A lone tryptophan sits on one of the strands that form this site on a DUF1579 domain-containing protein. It shares the surface with methionines, leucines and loops rich in charged side chains.

The target sequence: MRFALSAVILLVAASMQVSGNTPKVSKPNAGFDKLKALEGNWKGKDENGNPVGVTYKLVSAGSAIMETLDMADNKEAMVTMYHVNNERLMMTHYCSLGNQPRMRADRAPKAANTLAFSYIDATNLASPDDDHMAKLVFTFKDADHFSQAWTLHSKGKGEHPSLFEFERMK

The starting design, a 65-residue helical minibinder: MTPEEYAKRLEELSDKSDNLTLKIYIAYILHDLDETGNVEEVEASIRSLAKKHPKYKDDIEAILS

Folding the sequences together gives this model.
């Protein structure tokens, strides 16, 4: 009786770990698909016209997109990871300000060519009013042009957007 | 000027600003200064910062004086 019960438990455990419980294809997410289309290398300008670079790479067996934003002549970069959690597109930004904001894509874009992220929380934020990124809006102009509006929450000074414009490198 | 005085002045400029790119570049300069203590490198980075941020040029160049 002990051995028969143990065999039944093992069979149930094995069937629950069959690869059929690990989806091969993520559920479609329009925002994630827009970010997948950015895969590759981009050159751009900050709001002062200074050169910046950004790259997008599909990673972790297609479950995440890694963004690398280079403002420091390839010496240092900021990384943003995008993924879908329970049908909601999420991001974590690894900021050179020393904190890690998390954001979630807004349910309905204001325009079909936009993708907007709203702040959830951050690690390494000592006070909610300390400097951190609070919003990100993508505007997809065409296959080879997009912009990012990064909004800084500035301690005691509210929210301040900065526009980055990007063109695909051939 | 000492590395510590440059760091203090850079931190003060960053704290009073609401500009994202200025704060990010200052964070990179402070990181390099903490790693190397190289005053000549920091001074060159402050001059580059001023060129990249025309609206803040006078405030940035004041760090050098």
């Amino acid at each position: 009786m002990r051995f028969a019960l143990s065999a039944v438990i093992l069979l149930v455990a094995a069937s629950m770990q069959v690869s059929g419980n690990t989806p091969k294809v993520s559920k479609p997410n329009a925002g994630f698909d827009k970010l997948k289309a950015l895969e590759g290398n981009w050159k751009g300008k900050d709001e002062n016209g200074n050169p910046v670079g950004v790259t997008y790479k599909l990673v972790s067996a297609g479950s995440a997109i890694m963004e690398t934003l280079d403002m420091a002549d390839n010496k240092e970069a900021m990384v943003t990871m995008y993924h879908v959690n329970n049908e909601r597109l999420m991001m974590t930004h690894y900021c050179s300000l020393g904190n890690q904001p998390r954001m979630r894509a807004d349910r309905a874009p204001k325009a079909a060519n936009t993708l907007a992220f709203s702040y959830i929380d951050a690690t390494n934020l000592a006070s909610p009013d300390d400097d951190h990124m609070a919003k990100l809006v993508f505007t997809f102009k065409d296959a080879d042009h997009f912009s990012q509006a990064w909004t800084l929450h500035s301690k005691g000074k509210g929210e301040h957007p900065s526009l980055f414009e990007f063109e695909r490198m051939k | 000027m000492t590395p510590e005085e440059y760091a203090k002045r850079l931190e003060e400029l960053s704290d009073k600003s609401d500009n994202l790119t200025l704060k990010i570049y200052i964070a990179y300069i402070l990181h390099d200064l903490d790693e190397t203590g190289n005053v000549e490198e920091v001074e060159a980075s402050i001059r580059s910062l001023a060129k990249k941020h025309p609206k803040y040029k006078d405030d940035i160049e004041a760090i050098l004086s």

None of these binders has been made or assayed, so every structure and outcome here is a computed prediction. Each mutant is built from, and compared with, the best design so far, called the template.

## Arginine at 23

What does K23R do in the binder's second helix? Its predicted effect is negative. Arginine keeps lysine's salt bridge to target Asp131 and its packing against Leu152, and adds a hydrogen bond to Ser154. It also approaches the target's Lys157, where repulsion may outweigh that gain.

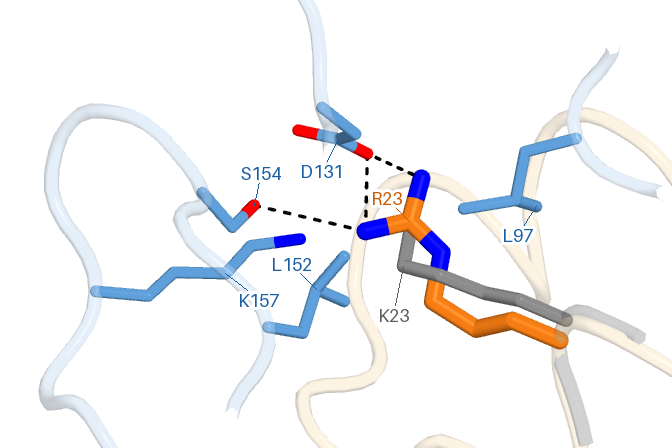
K23R, with the old side chain gray, the new one orange, and target residues including Asp131, Ser154 and Lys157 blue. These views use one predicted model apiece and draw its polar contacts as dashes; the description keeps to bonds found in a majority of the models.

## A ring in the loop

How does D18F/N38D/V39T fare? It is predicted to stabilize the complex and becomes the template. Binder Phe18 gives up aspartate's hydrogen bond to target His160 but still lies against Lys157 and His160, which may suit a broad ring. Binder positions 38 and 39 make no lasting target contact, though their contribution cannot be separated out.

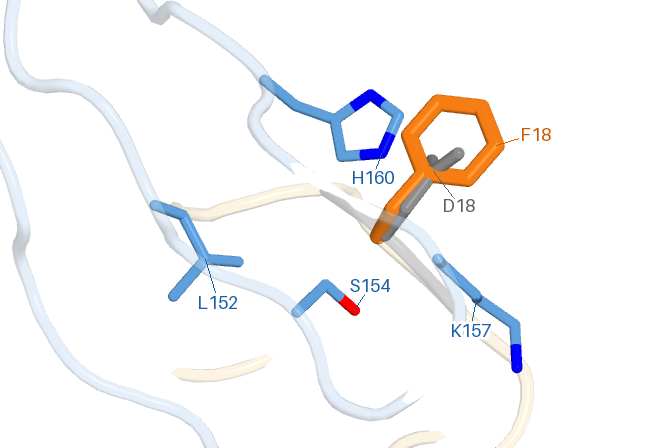
D18F beside target Lys157 and His160.

## Glutamate at 21

What about T21E, in the second helix? The predicted effect is strongly negative. The binder's threonine rests against target Asp46 and Met71. Glutamate keeps these neighbors and reaches Ser162 and Phe164, but puts a negative charge beside Asp46, the likely cost.

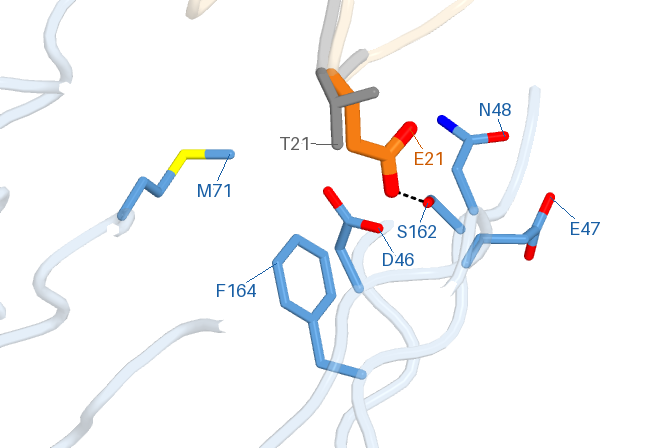
T21E among target Asp46, Met71, Ser162 and Phe164.

## Positions 20, 28 and 65

Where does L20M/Y28S/S65N lead? The predicted effect is positive, and all three replacements enter the template. Binder Met20 keeps leucine's partners and adds target Trp150 and Leu152, perhaps because a flexible chain follows this hydrophobic surface better. Binder Ser28 trades tyrosine's contacts with target Ala72, Glu76 and Ser96 for a hydrogen bond to Asn74. Position 65 has no steady partner, and no replacement can be credited alone.

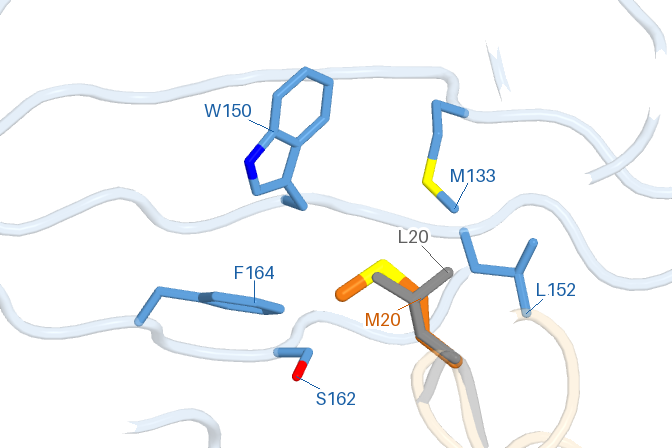
L20M with target Met133, Trp150 and Leu152.

## A charge reversal at 35

Does E35K matter? Its predicted effect is about neutral, so the template stays. The second-helix glutamate has no persistent target contact, and lysine only grazes target Glu76.

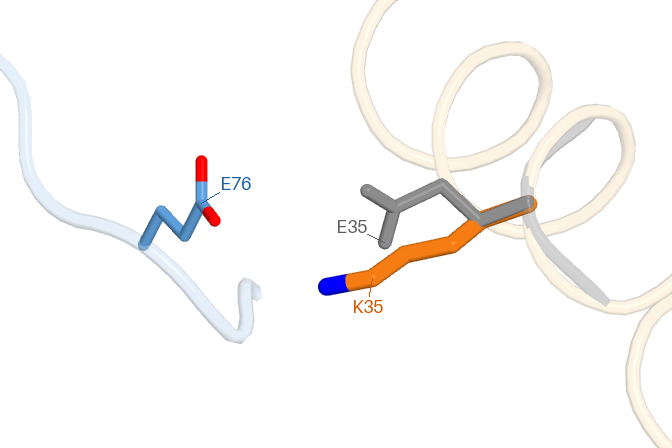
E35K near target Glu76.

## Three polar replacements

What comes of T21S/H31R/K52N? It is predicted to destabilize the complex greatly. Binder Ser21 hydrogen-bonds to target Asp46 and Glu47 but loses threonine's packing. In the third helix, Asn52 has a hydrogen bond to target Asp73 where lysine had a salt bridge. A new bridge from binder Arg31 to target Glu76 apparently cannot compensate.

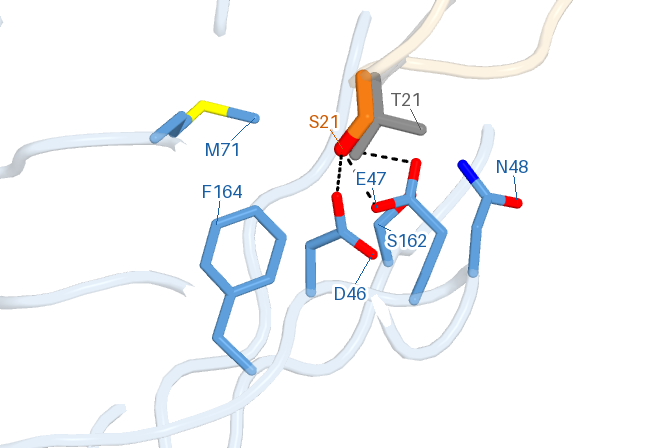
T21S beside target Asp46, Glu47 and Met71.

## Positions 18, 24 and 28

How does the complex take F18D/I24A/S28L? The predicted effect is sharply negative. No reliable binding arrangement emerges, so only the old contacts offer clues. Binder Ile24 nestles among target Met71, Met78, Ser96, Leu97 and Met133, a space alanine probably underfills. The ring at 18 and the hydroxyl at 28 also disappear.

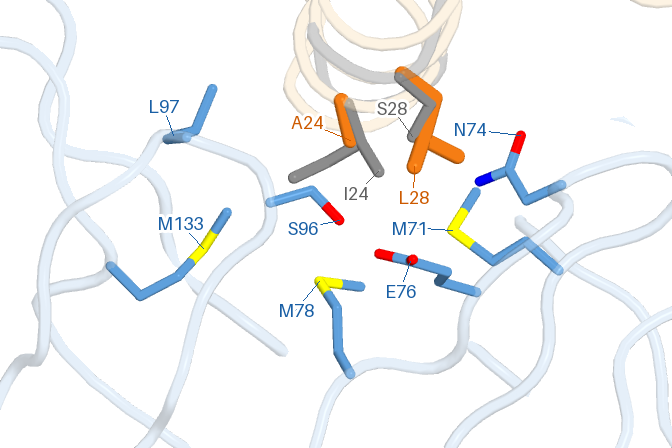
I24A/S28L laid onto the template's pose, with target Met71, Asn74, Met78 and Leu97.

## Serines and a proline

What happens with F18S/N19S/K52P? This mutant is predicted to destabilize the complex severely. In the binder's loop, position 18 loses target Lys157, and 19 loses its hydrogen bond to target Glu47. Binder Pro52 retains backbone hydrogen bonding but cannot form the salt bridge to target Asp73, and may strain its helix.

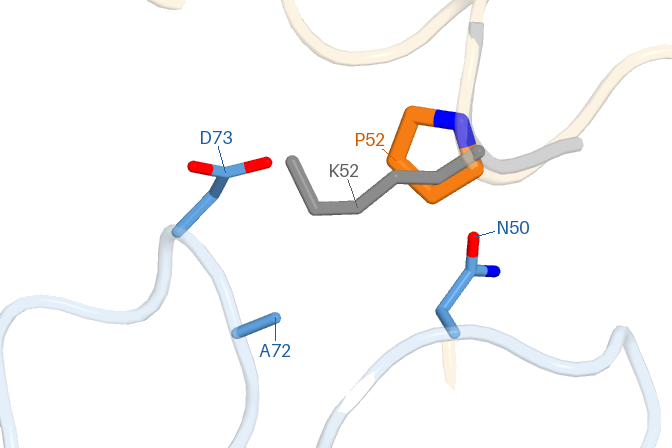
K52P with target Asn50, Ala72 and Asp73.

## Three charged positions

And D15E/E41A/K52L? The predicted effect is large and negative. The third helix loses its salt bridges, from Glu41 to target Lys75 and from Lys52 to target Asp73, although leucine still rests there. Binder position 15 also loses a backbone hydrogen bond to target Lys157. Any of these losses could contribute.

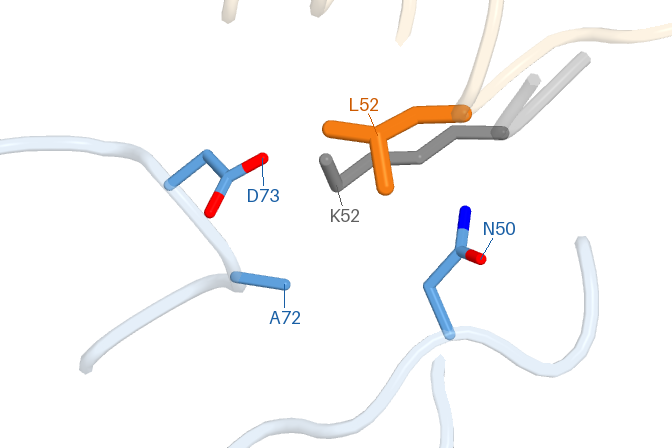
K52L beside target Asn50, Ala72 and Asp73.

## An isomer at 24

Can the target tell I24L from the template? Yes: it is predicted to stabilize the complex, and is carried forward. Leucine keeps target Met71, Met78, Leu97 and Met133 while dropping Ser96. The contacts alone do not explain the gain, but branching farther from the backbone may fit the pocket, or the helix, better.

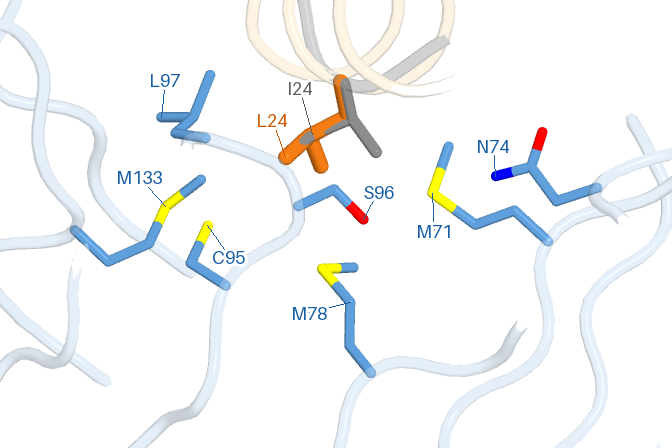
I24L among target Met71, Met78, Leu97 and Met133.

## Positions 20, 31 and 52

What does M20Q/H31N/K52I bring? A strongly negative predicted effect, with no trustworthy pose. Glutamine would put a polar amide where binder Met20 meets target Met133, Trp150 and Leu152, and isoleucine has no charge for target Asp73. Binder His31 only skims target Glu76, making it a less likely cause.

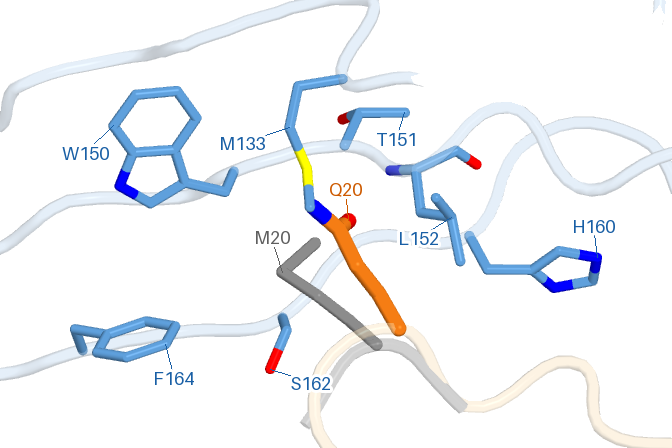
M20Q laid onto the template's pose, with target Met133, Trp150 and Leu152.

## Positions 19, 41 and 52

How about N19D/E41Y/K52M? It is predicted to destabilize the complex heavily, and the binder's placement becomes uncertain. The charges that pair with target Lys75 and Asp73 are gone, and binder Asp19 might repel target Glu47, which the asparagine brushes.

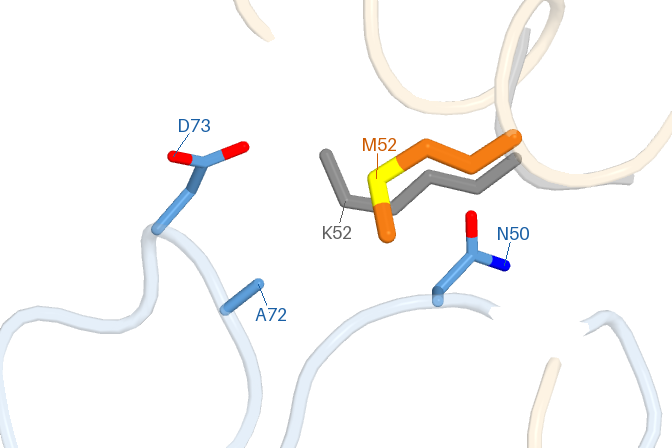
K52M laid onto the template's pose, near target Asn50, Ala72 and Asp73.

## Alanine at 52

What does K52A do on its own? The predicted effect is strongly negative. The backbone hydrogen bond to target Asn50 survives, but packing against Asn50 and Ala72 and the salt bridge to Asp73 vanish. Binder Ser48 also loses its hydrogen bond to that aspartate. This mutant isolates the lysine side chain, suggesting that its loss hurts the earlier combinations too.

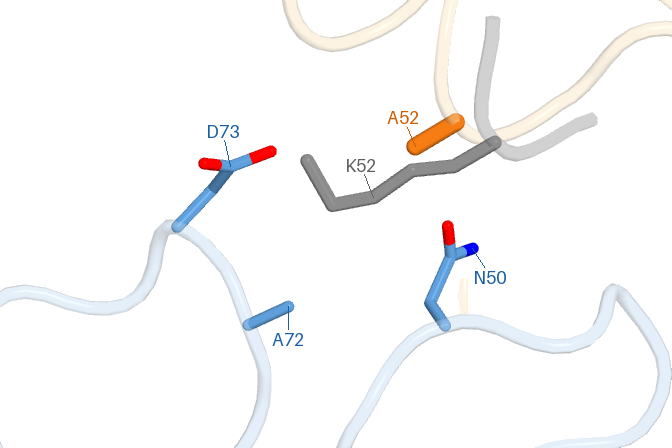
K52A with target Asn50, Ala72 and Asp73.

## Around the rim

How does D15Y/S17G/H53I turn out? It is predicted to destabilize the complex greatly, leaving no dependable pose. The original residues only brush target Lys157, Ser154 and Asn48, so contacts explain little. Glycine might loosen the loop after the first helix.

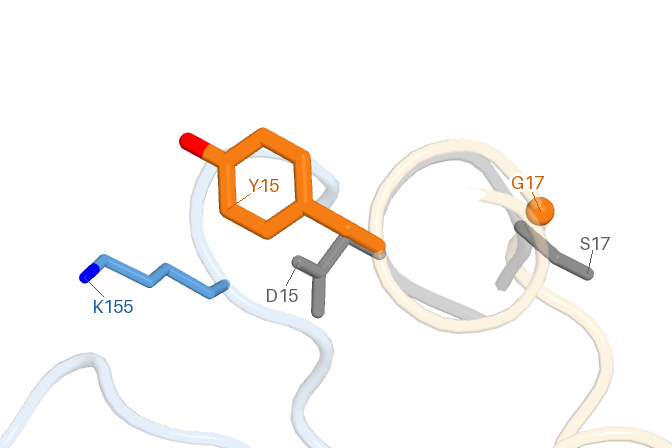
D15Y/S17G laid onto the template's pose, near target Lys155.

## Moving a tyrosine

What follows from F18H/L24Y/Y25G? The predicted effect is markedly negative. Binder Tyr24 adds target Cys95 and Ser96 to leucine's partners. However, glycine gives up Tyr25's packing against target Met71 and Asn74 and its hydrogen bond to the Ala72 backbone, while binder His18 loses target Lys157. Those losses, or crowding at 24, could be responsible.

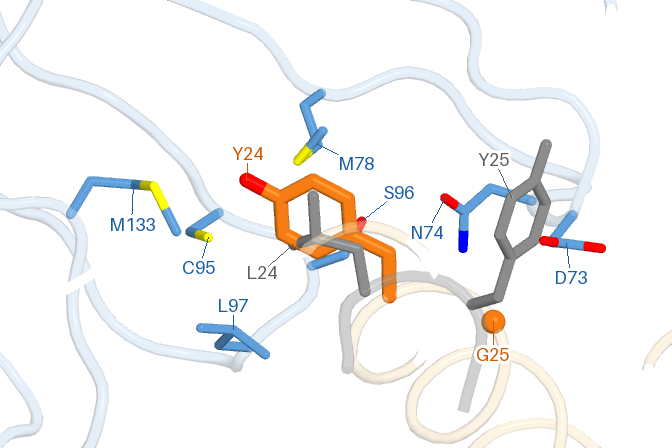
L24Y/Y25G with target Asn74, Met78, Cys95 and Ser96.

## Positions 19, 24 and 32

What of N19A/L24F/D32T? This is predicted to destabilize the complex by a wide margin. Binder Phe24 keeps leucine's neighbors and reaches target Cys95, but binder Tyr25 loses its hydrogen bond, hinting that the ring shifts the helix. Ala19 and Thr32 also make less contact with target Glu47 and Lys75, respectively.

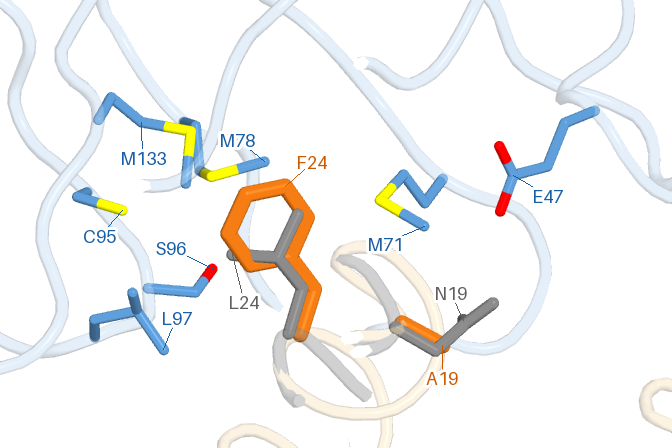
L24F/N19A with target Glu47, Met78, Cys95 and Leu97.

## Positions 16, 24 and 52

Where does K16D/L24M/K52A land? Its predicted effect is deeply negative. Binder Met24 has the same partners as leucine, and position 16 grazes target Lys157 either way. K52A again removes the salt bridge to target Asp73 and could account for the result, so methionine's own effect remains unknown.

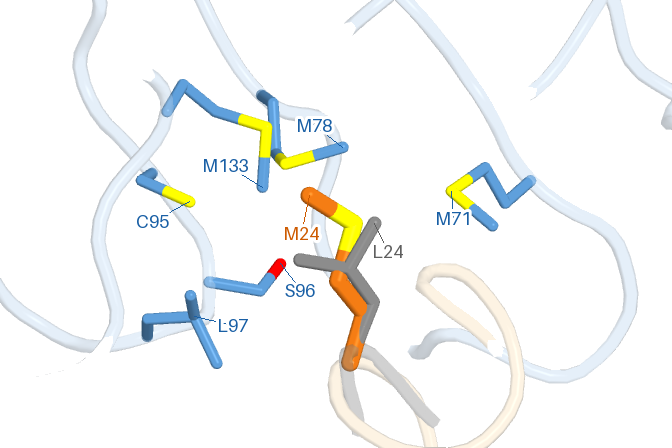
L24M among target Met71, Met78, Leu97 and Met133.

## Glutamates on the second helix

What does F18A/Y25E/A27E do? It is predicted to destabilize the complex substantially. Binder Glu25 loses tyrosine's hydrogen bond and approaches target Asp46, probably meeting the repulsion suspected for T21E. Binder Glu27 sets a charge against the target's nonpolar Leu97, and Ala18 no longer reaches target His160.

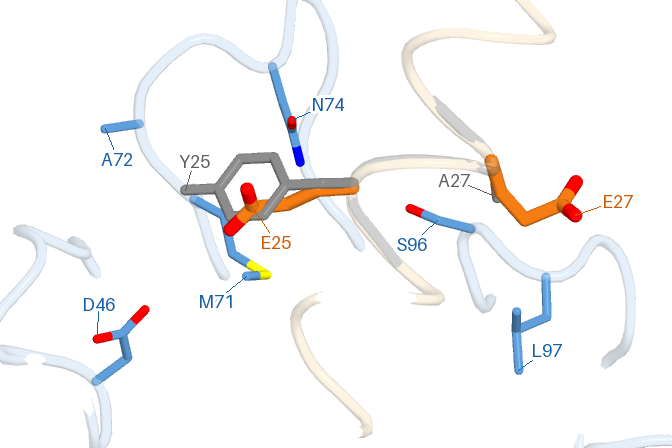
Y25E/A27E with target Asp46, Met71, Ser96 and Leu97.

## What this target wants

The best design carries D18F/L20M/I24L/Y28S/N38D/V39T/S65N. Together these replacements are predicted to stabilize the complex greatly relative to the start, with a confidently modelled interface.

Its sequence: MTPEEYAKRLEELSDKSFNMTLKLYIASILHDLDETGDTEEVEASIRSLAKKHPKYKDDIEAILN

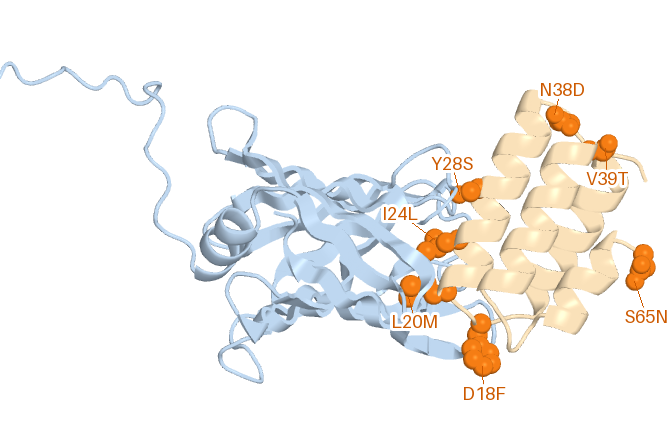
The final complex, target pale blue and binder pale orange, with side chains that differ from the start as orange spheres.

The predictions favor a hydrophobic face on the binder's second helix: Met20 against target Met133, Trp150 and Leu152, and Leu24 among target Met71, Met78, Leu97 and Met133. Uncharged Thr21, Tyr25, Ala27 and Ser28 border this face, and the loop's Phe18 lies against target Lys157 and His160. Of the retained replacements, only I24L is supported in isolation.

Around that core, the predictions favor complementary charges. The clearest case is binder Lys52 with target Asp73, joined by Lys23 with target Asp131 and, less certainly, Glu41 with target Lys75. They disfavor removing Lys52, using arginine at 23, or bringing acids near target Asp46. Combined replacements also caution, more tentatively, against a polar residue at 20, a tiny or aromatic one at 24, and losing the rings at 18 and 25.